# Reshaping an antibody against an ACT domain

The surface this antibody covers is a patch of strands bearing exposed hydrophobic side chains, bordered by loops and the end of a helix. It belongs to an ACT domain-containing protein from an Acidobacteriota bacterium.

Target: MAIMKQITVFLENVPGRLATLCNTLEERGVNLQAMTTSETSEYGVVRMIVDDVDAATEALKQVELPFSIVDVLGVEFPDKPGALGKVTLQLANAGVNVDYAYITVASDSGNALGVFKVADPPKAEAILLSASSEDQ

Starting antibody: VH: EVQLLESGPGLVKPSQTLSLTCTVSGGSISRENFDWSWIRQHPGKGLEWIGYIDSDGKTNYNPSLKSRVAMSVDTSKNQFSLTLSSVTAADTAVYYCARAYRVLHAVDIWGQGTLVTVSS VL: DIQMTQSPSSLSASVGDRVTIACRASQSVEDMLNWYQQKPGKAPKLLIYAMDFRESGVPSRFSGSGSGTDFTLTISSVRPEDFATYFCQQTYSEPFTFGQGTKVDIK

The predicted pose of the binder on its target:
């Protein structure tokens, strides 16, 4: 479980913008570990976890796309029924709202990796660590 | 580092045309992810968006000014320009040229601003 | 035109105070709300875009919140260099309109 840096990129709602973004990162040797997209009526939002945040942000600066770095909570858990539900329930019981989440596979272990946007990632991490100790 | 600098006359007589040019340095005006804006600030008041032009010459103007405003881009000089016709004392303001992201229209770079006084 | 109304029009704060500035839109602008800082005799500077995203190089004490019609800029612990006028701007619908500004004076 770790506090991770998410890159949030804003794109026009036109064909090909996401593909161009992905190609830009590939050309710099940046690996996408997780990604999700959403859109409004006016623009699209791409949220990414990458292996090399510095290289990714330099690439985004060079192509002049608007982006921000956001702290998020990364939780690795077994890829089994009920594992995600336990994490989300522990957050809910502590009154922690999850603004959004996305799931991928952790490259080193093959477990699921959940990425959670919460208001206070260090506090949420402490809550989950305390709950793990009690639940044994 | 991209910088924007306004140039033009600081004093314009009523009923004449105000003309300003913005010179872009440290970067190209032909970048597809930006629009090039004019914004003015009236004495002791807030900011007013005049409009923008992209590198292809497509314009969008504030409807309140549309009948008097024209903008142009000169990619060979790395400049964009504003004209405002039939000026009155109400057009006295500090005029800023600006760069805005096309996707969000947030202005990330402002020129230093130039005061234009319309003397009555 | 979408009207943007800021409150208060001015305020005074001591170093270390928490400052909040409100911006209200006359109709929904979704999250397309920007905040700018302008120091005397200088051009405005972008602080926050898309409601709560901080521009590069902006200190973490600046944050944005809200949605739709009601927005807030917060300075968690005011510094002497934060003496300035602050403007909100919507970019949802043309013409892109600004609030009237909020002047923050440091005591």
């Amino acid at each position: 479980m770790a506090i991770m840096k998410q890159i949030t990129v804003f794109l026009e709602n036109v064909p090909g913008r996401l593909a161009t973004l992905c190609n830009t990162l590939e050309e710099r040797g940046v690996n996408l570990q997780a990604m999700t997209t959403s859109e409004t009526s006016e623009y699209g939002v791409v949220r990414m976890i990458v292996d090399d945040v510095d290289a990714a942000t330099e690439a985004l600066k060079q192509v002049e796309l608007p982006f921000s770095i956001v702290d998020v909570l990364g939780v690795e858990f077994p890829d089994k029924p009920g594992a995600l539900g336990k994490v989300t329930l522990q957050l809910a019981n502590a009154g922690v709202n999850v603004d959004y989440a996305y799931i991928t596979v952790a490259s080193d272990s093959g477990n699921a990796l959940g990425v959670f946007k919460v208001a206070d990632p260090p506090k949420a991490e402490a809550i989950l660590l305390s709950a793990s100790s009690e639940d044994q | 580092e991209v910088q924007l600098l306004e140039s033009g006359p600081g004093l314009v007589k009523p009923s004449q045309t105000l003309s300003l040019t913005c010179t872009v340095s440290g970067g190209s005006i032909s970048r597809e992810n930006f629009d090039w804006s004019w914004i003015r600030q009236h004495p002791g008041k807030g900011l007013e968006w005049i409009g923008y032009i992209d590198s292809d010459g497509k314009t969008n103007y504030n409807p309140s000014l549309k009948s008097r405003v024209a903008m142009s881009v000169d990619t060979s000089k790395n400049q964009f320009s504003l004209t405002l016709s039939s000026v009155t004392a109400a057009d006295t303001a500090v005029y800023y040229c600006a760069r805005a992201y096309r996707v969000l229209h947030a202005v990330d770079i402002w020129g230093q601003g130039t005061l234009v006084t319309v003397s009555s | 035109d979408i009207q943007m109304t800021q409150s208060p029009s001015s305020l005074s704060a001591s170093v270390g105070d928490r400052v909040t500035i409100a911006c209200r839109a006359s109709q929904s602008v979704e999250d397309m709300l920007n905040w700018y800082q302008q120091k005397p005799g200088k051009a405005p500077k972008l602080l926050i875009y898309a409601m709560d995203f901080r521009e590069s190089g902006v200190p973490s004490r600046f944050s944005g919140s809200g949605s739709g019609t009601d927005f807030t800029l917060t300075i968690s612990s005011v510094r002497p260099e934060d003496f300035a006028t602050y403007f909100c701007q919507q970019t949802y619908s043309e013409p892109f309109t600004f609030g009237q500004g909020t002047k923050v004076d440091i005591k």

Every structure and outcome here is computed, and none has been checked by experiment. Numbering runs sequentially along each chain. Antibody residues are marked VH or VL, and unmarked residues are the target's.

## Round 1

Does mutating VH arginine 31 to methionine and VL tyrosine 49 to tryptophan outperform the starting design?

Result: No, it is predicted to underperform. In CDR-H1, VH Met31 still touches Glu64 but gives up arginine's salt bridge to it and hydrogen bond to the Gln62 backbone. In the framework, VL Trp49 keeps Phe10 and trades a hydrogen bond to the Phe67 backbone for contact with Pro66 and Phe67. Either mutation could be responsible.

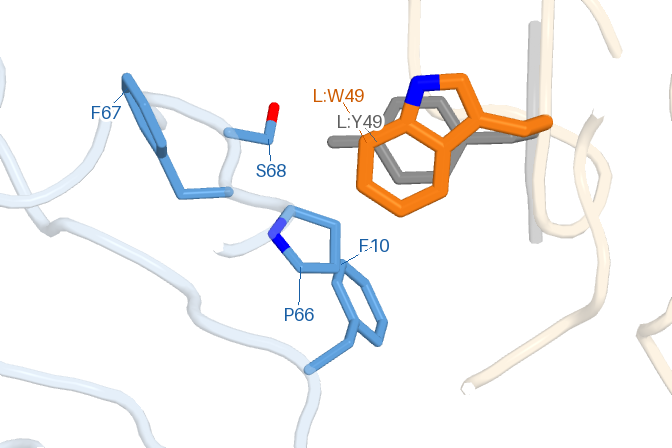
VL tyrosine 49 (gray) to tryptophan (orange), with the target's Phe10, Pro66, Phe67 and Ser68 in blue. Dashes in these pictures mark polar contacts in a single prediction; some don't hold up in repeat predictions, and the text doesn't count them.

## Round 2

Is the interaction likely to be reinforced by VH asparagine 33 to methionine?

Result: No, it is likely undermined. This CDR-H1 asparagine hydrogen-bonds to the Val63 backbone, whereas methionine rests against Arg17 and Leu65. Greasy contact seems a poor substitute for that polar link.

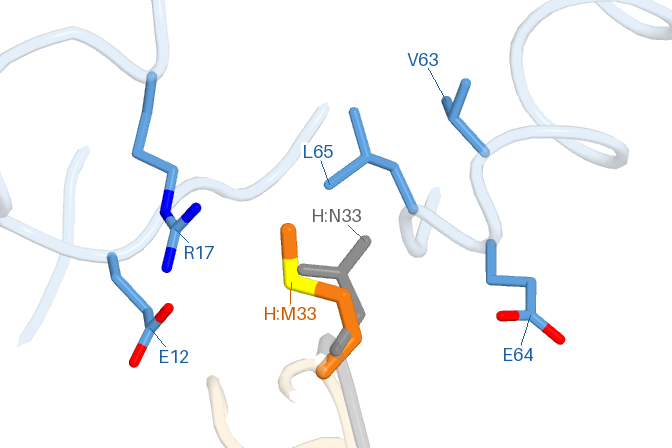
VH asparagine 33 to methionine, near Arg17, Val63 and Leu65.

## Round 3

How is the antibody predicted to bind with VH asparagine 33 to lysine and VH leucine 104 to isoleucine?

Result: More weakly, by prediction. Originally, VH Asn33 holds Val63, and VH Leu104 in CDR-H3 lies against Phe10, Tyr43 and Pro66. The variant cannot be placed reliably, so contacts offer no explanation.

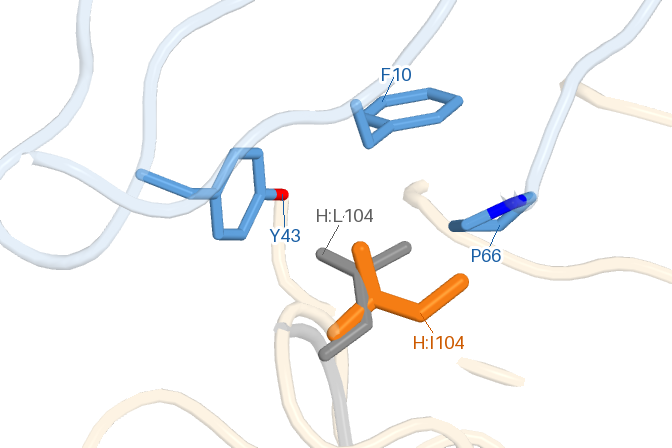
VH leucine 104 to isoleucine, with Phe10, Tyr43 and Pro66.

## Round 4

Is VH valine 103 to isoleucine enhancing, neutral or detrimental?

Result: Detrimental to predicted affinity. This CDR-H3 valine nestles among Phe10, Leu11, Glu12 and Pro66. Isoleucine reaches Tyr43 but loses Phe10 and Pro66, while VH Arg102 leaves Glu12 and approaches the like-charged Arg17. The niche may be too snug for an extra carbon.

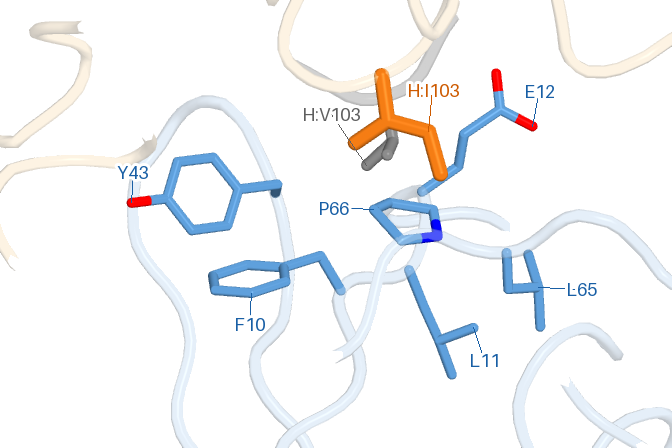
VH valine 103 to isoleucine, among Phe10, Leu11, Glu12, Tyr43 and Pro66.

## Round 5

With VH asparagine 33 to histidine and VH leucine 104 to tyrosine, is predicted binding retained, exceeded or reduced?

Result: Predicted binding falls far short. Rings replace both the Val63 hydrogen-bond partner and the leucine beside Phe10. Crowding is plausible, but no dependable structure emerges to show it.

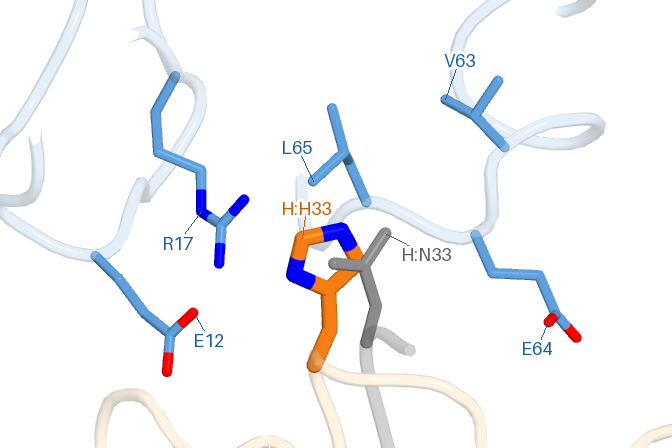
VH asparagine 33 to histidine, near Arg17, Val63 and Glu64.

## Round 6

Would VL tyrosine 49 to phenylalanine be expected to raise or lower predicted binding?

Result: Raise it, most likely, and the mutation is carried forward. Without its hydroxyl, the ring loses the backbone hydrogen bond but lies against Phe67 as well as Phe10. Nearby, VL Phe53 reaches Val70, VL Arg54 bonds to Ser68, and VH Tyr101 meets Leu65. A nonpolar ring of this size seems to let the surfaces settle together.

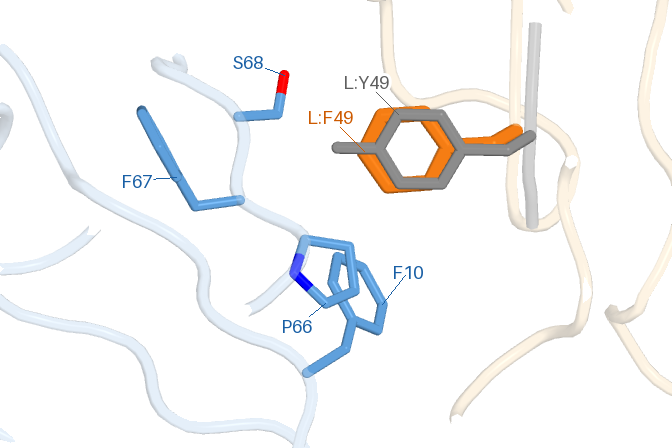
VL tyrosine 49 to phenylalanine, beside Phe10 and Phe67.

## Round 7

Does VL arginine 54 to leucine outperform the best design so far?

Result: No, predicted performance is on par, and arginine stays. This CDR-L2 residue bonds to Ser68 through its own backbone, which leucine does too.

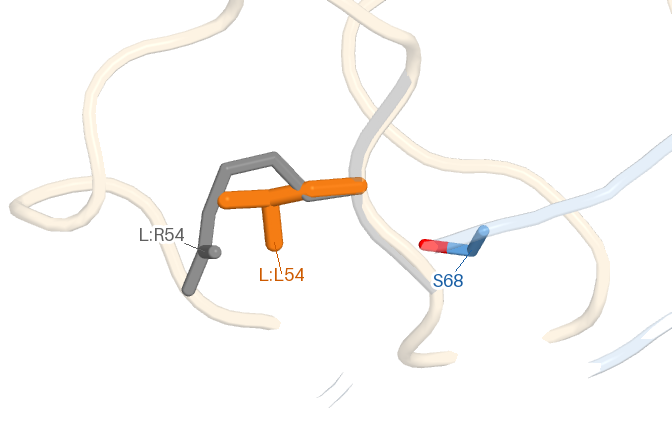
VL arginine 54 to leucine, beside Ser68.

## Round 8

Are VH tyrosine 101 to tryptophan and VL serine 56 to isoleucine predicted to reinforce the interaction?

Result: Yes, they likely reinforce it, and both are kept. In CDR-H3, VH Trp101 covers Glu64, Leu65 and Pro66 as tyrosine did, with a broader ring. In CDR-L2, VL Ile56 reaches Phe67, where serine had no lasting contact. More buried hydrophobic surface may explain the gain, though the credit cannot be divided.

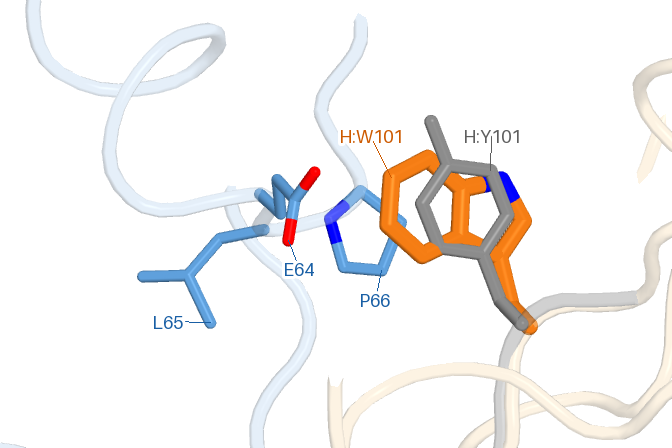
VH tyrosine 101 to tryptophan, over Glu64, Leu65 and Pro66.

## Round 9

How does computed binding compare after VH tryptophan 101 to phenylalanine and VL tyrosine 92 to alanine?

Result: Modelled binding is about the same, and neither is kept. Phenylalanine covers the same loop as tryptophan. In CDR-L3, VL Tyr92 only grazes Glu42, so alanine's lack of contact probably costs little.

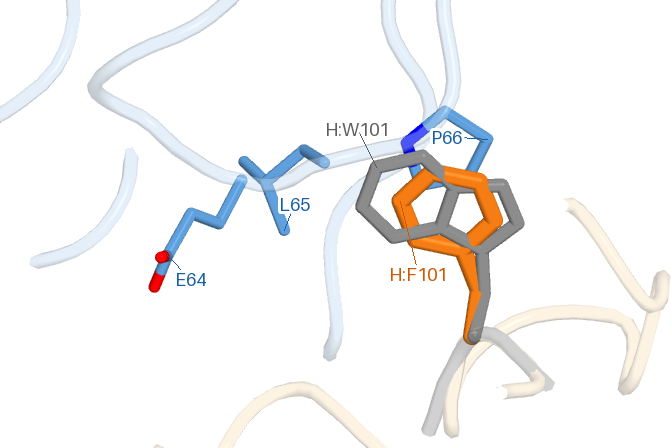
VH tryptophan 101 to phenylalanine, over Glu64, Leu65 and Pro66.

## Round 10

How should we classify VH tryptophan 101 to tyrosine with VL phenylalanine 49 to leucine?

Result: Detrimental, in the prediction. VH Tyr101 keeps Leu65 and Pro66 but loses Glu64. VL Leu49 still meets Phe10, while VH Leu104 slips off Pro66 and VL Phe53 off Val70. Either smaller side chain might loosen the fit.

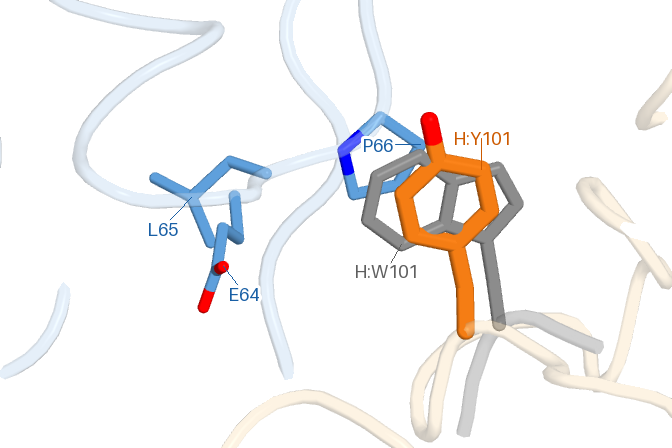
VH tryptophan 101 to tyrosine, with Glu64, Leu65 and Pro66.

## Round 11

Do VL arginine 54 to glutamine and VL tyrosine 92 to histidine retain, exceed or fall short of the best design so far?

Result: They roughly retain its predicted binding and are not adopted. The backbone bond to Ser68 survives again, and histidine gives up only a marginal touch on Glu42.

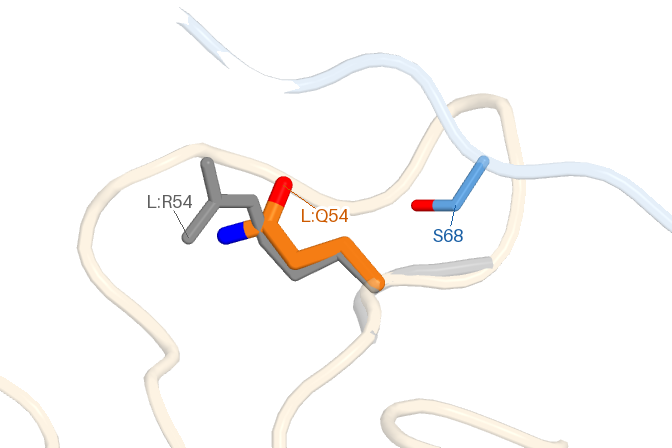
VL arginine 54 to glutamine, beside Ser68.

## Round 12

Would VL phenylalanine 53 to lysine raise or lower predicted binding?

Result: Neither, most likely, so phenylalanine stays. Its ring spans Thr8, Phe10, Ser68 and Val70 on the strands. Lysine keeps only Phe10 and Ser68, suggesting that the outer contacts are dispensable.

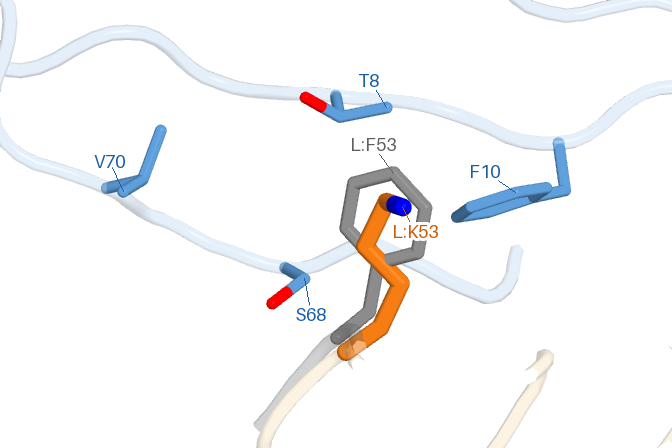
VL phenylalanine 53 to lysine, across Thr8, Phe10, Ser68 and Val70.

## Round 13

Does VL alanine 50 to methionine outperform the best design so far?

Result: Yes, it is predicted to, and it is carried forward. This CDR-L2 alanine scarcely reaches Phe10 and Tyr43, whereas flexible methionine presses against both rings, probably filling a gap. VH Arg99 also gains a salt bridge to Glu64, although VH Trp101 loosens its hold on that loop and VL Asp31 loses a hydrogen bond to Tyr43.

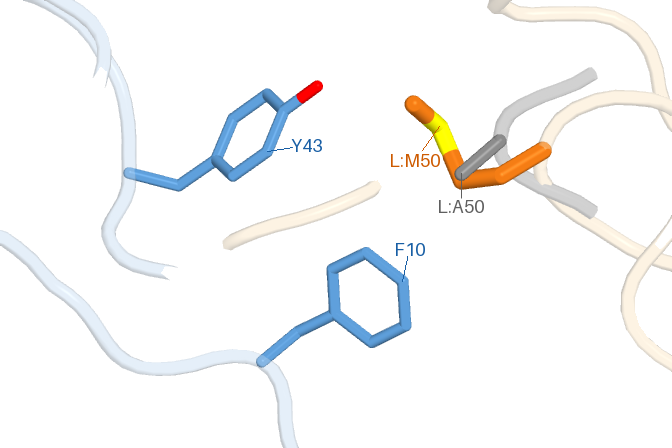
VL alanine 50 to methionine, with Phe10 and Tyr43.

## Round 14

Is the modelled interaction reinforced by VH arginine 31 to aspartate and VL phenylalanine 49 to glutamate?

Result: No, it is likely undermined severely. No trustworthy arrangement is found, so we can reason only from the old contacts. An acid replaces the salt-bridge partner of the acidic Glu64, and another replaces the ring against Phe10 and Phe67. Repulsion and buried charge are both suspects.

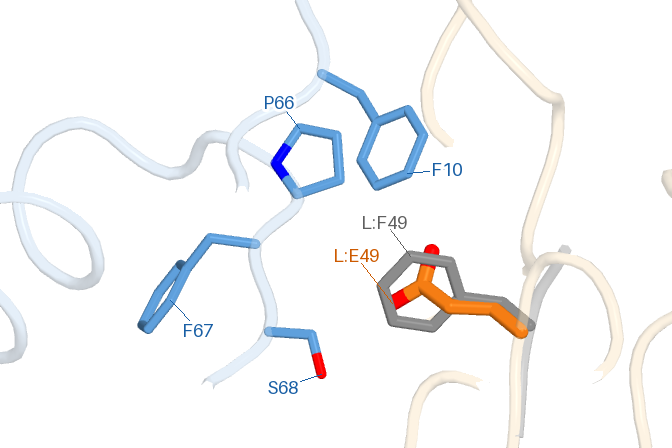
VL phenylalanine 49 to glutamate, laid onto the earlier design's pose beside Phe10, Pro66 and Phe67.

## Round 15

How is the antibody expected to bind with VH phenylalanine 34 to leucine and VL phenylalanine 53 to tyrosine?

Result: More tightly, as modelled, and both are kept. Each preserves its partners: Glu64 for VH Leu34, the strands for VL Tyr53. Nearby, VH Arg31 bonds to the Gln62 backbone, and VH Asn33 shifts its bond from Glu64 to Val63 and touches Leu65, while the VH Arg99 salt bridge disappears. CDR-H1 may sit better, but neither mutation is tested alone.

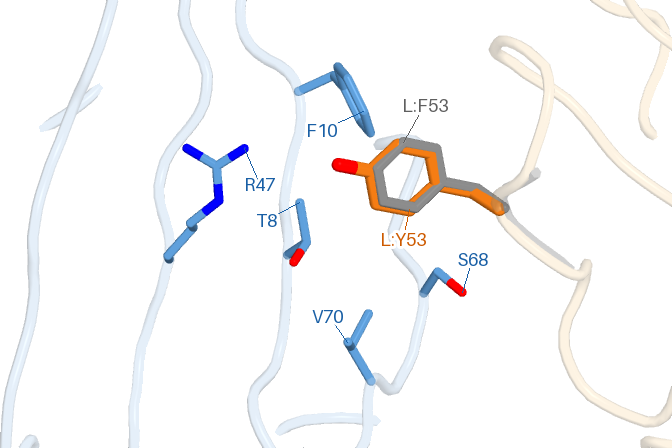
VL phenylalanine 53 to tyrosine, across Thr8, Phe10, Ser68 and Val70.

## Round 16

Is VL tyrosine 53 to glutamate enhancing, neutral or detrimental?

Result: About neutral for predicted affinity, so tyrosine stays. Glutamate leaves Thr8 and Val70 but keeps Phe10 and hydrogen-bonds to Ser68, which VL Arg54 releases. This position appears to tolerate either charge.

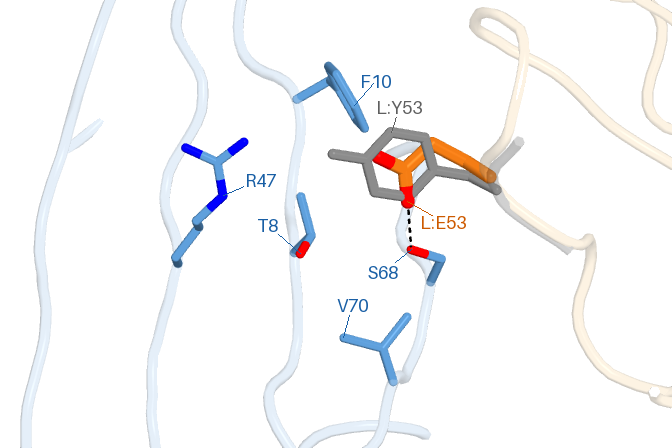
VL tyrosine 53 to glutamate, with Thr8, Phe10, Ser68 and Val70.

## Round 17

Does VH leucine 104 to phenylalanine retain, exceed or fall short of the best design so far?

Result: Predicted binding falls short, and leucine stays. The ring keeps Phe10 and Pro66 but loses Tyr43, and neighbouring VH Val103 trades Phe10 for Tyr43. Leucine's shape seems to suit this space better.

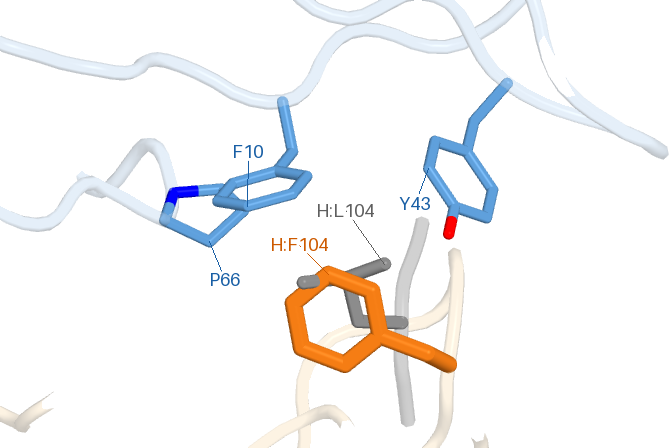
VH leucine 104 to phenylalanine, among Phe10, Tyr43 and Pro66.

## The final design

The best design overall comes from round 15 and is predicted to bind far better than the start, with a confidently modelled interface. It carries VH Leu34 and VH Trp101, along with VL Phe49, VL Met50, VL Tyr53 and VL Ile56.

Final antibody: VH: EVQLLESGPGLVKPSQTLSLTCTVSGGSISRENLDWSWIRQHPGKGLEWIGYIDSDGKTNYNPSLKSRVAMSVDTSKNQFSLTLSSVTAADTAVYYCARAWRVLHAVDIWGQGTLVTVSS VL: DIQMTQSPSSLSASVGDRVTIACRASQSVEDMLNWYQQKPGKAPKLLIFMMDYREIGVPSRFSGSGSGTDFTLTISSVRPEDFATYFCQQTYSEPFTFGQGTKVDIK

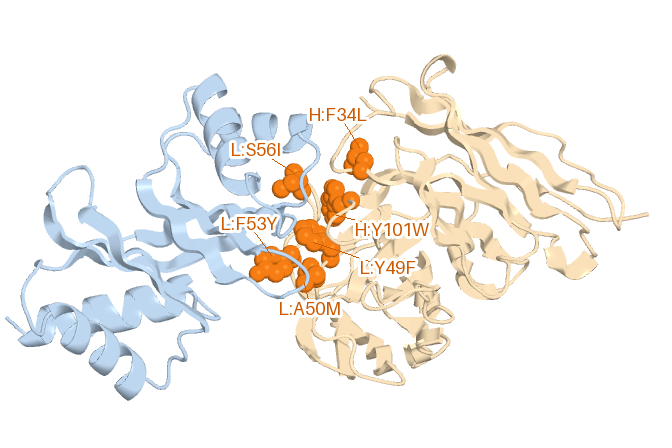
The final complex, with the target pale blue, the antibody pale orange and side chains that differ from the start as orange spheres.

## What this target wants

The predictions favor close hydrophobic packing around Phe10, Tyr43, Pro66 and Phe67. That means valine at VH 103, leucine at VH 104, phenylalanine at VL 49 and methionine at VL 50. Tryptophan or phenylalanine at VH 101 and isoleucine at VL 56 extend the cover, though their support comes from paired mutations.

At the helix end, they favor polar partners: VH Asn33 for the target's backbone and probably VH Arg31 for Glu64, with VH Leu34 alongside. VL 53, 54 and 92 appear tolerant.

They argue against extra bulk at VH 103 or 104, against replacing VH Asn33, and against combining acids at VH 31 and VL 49.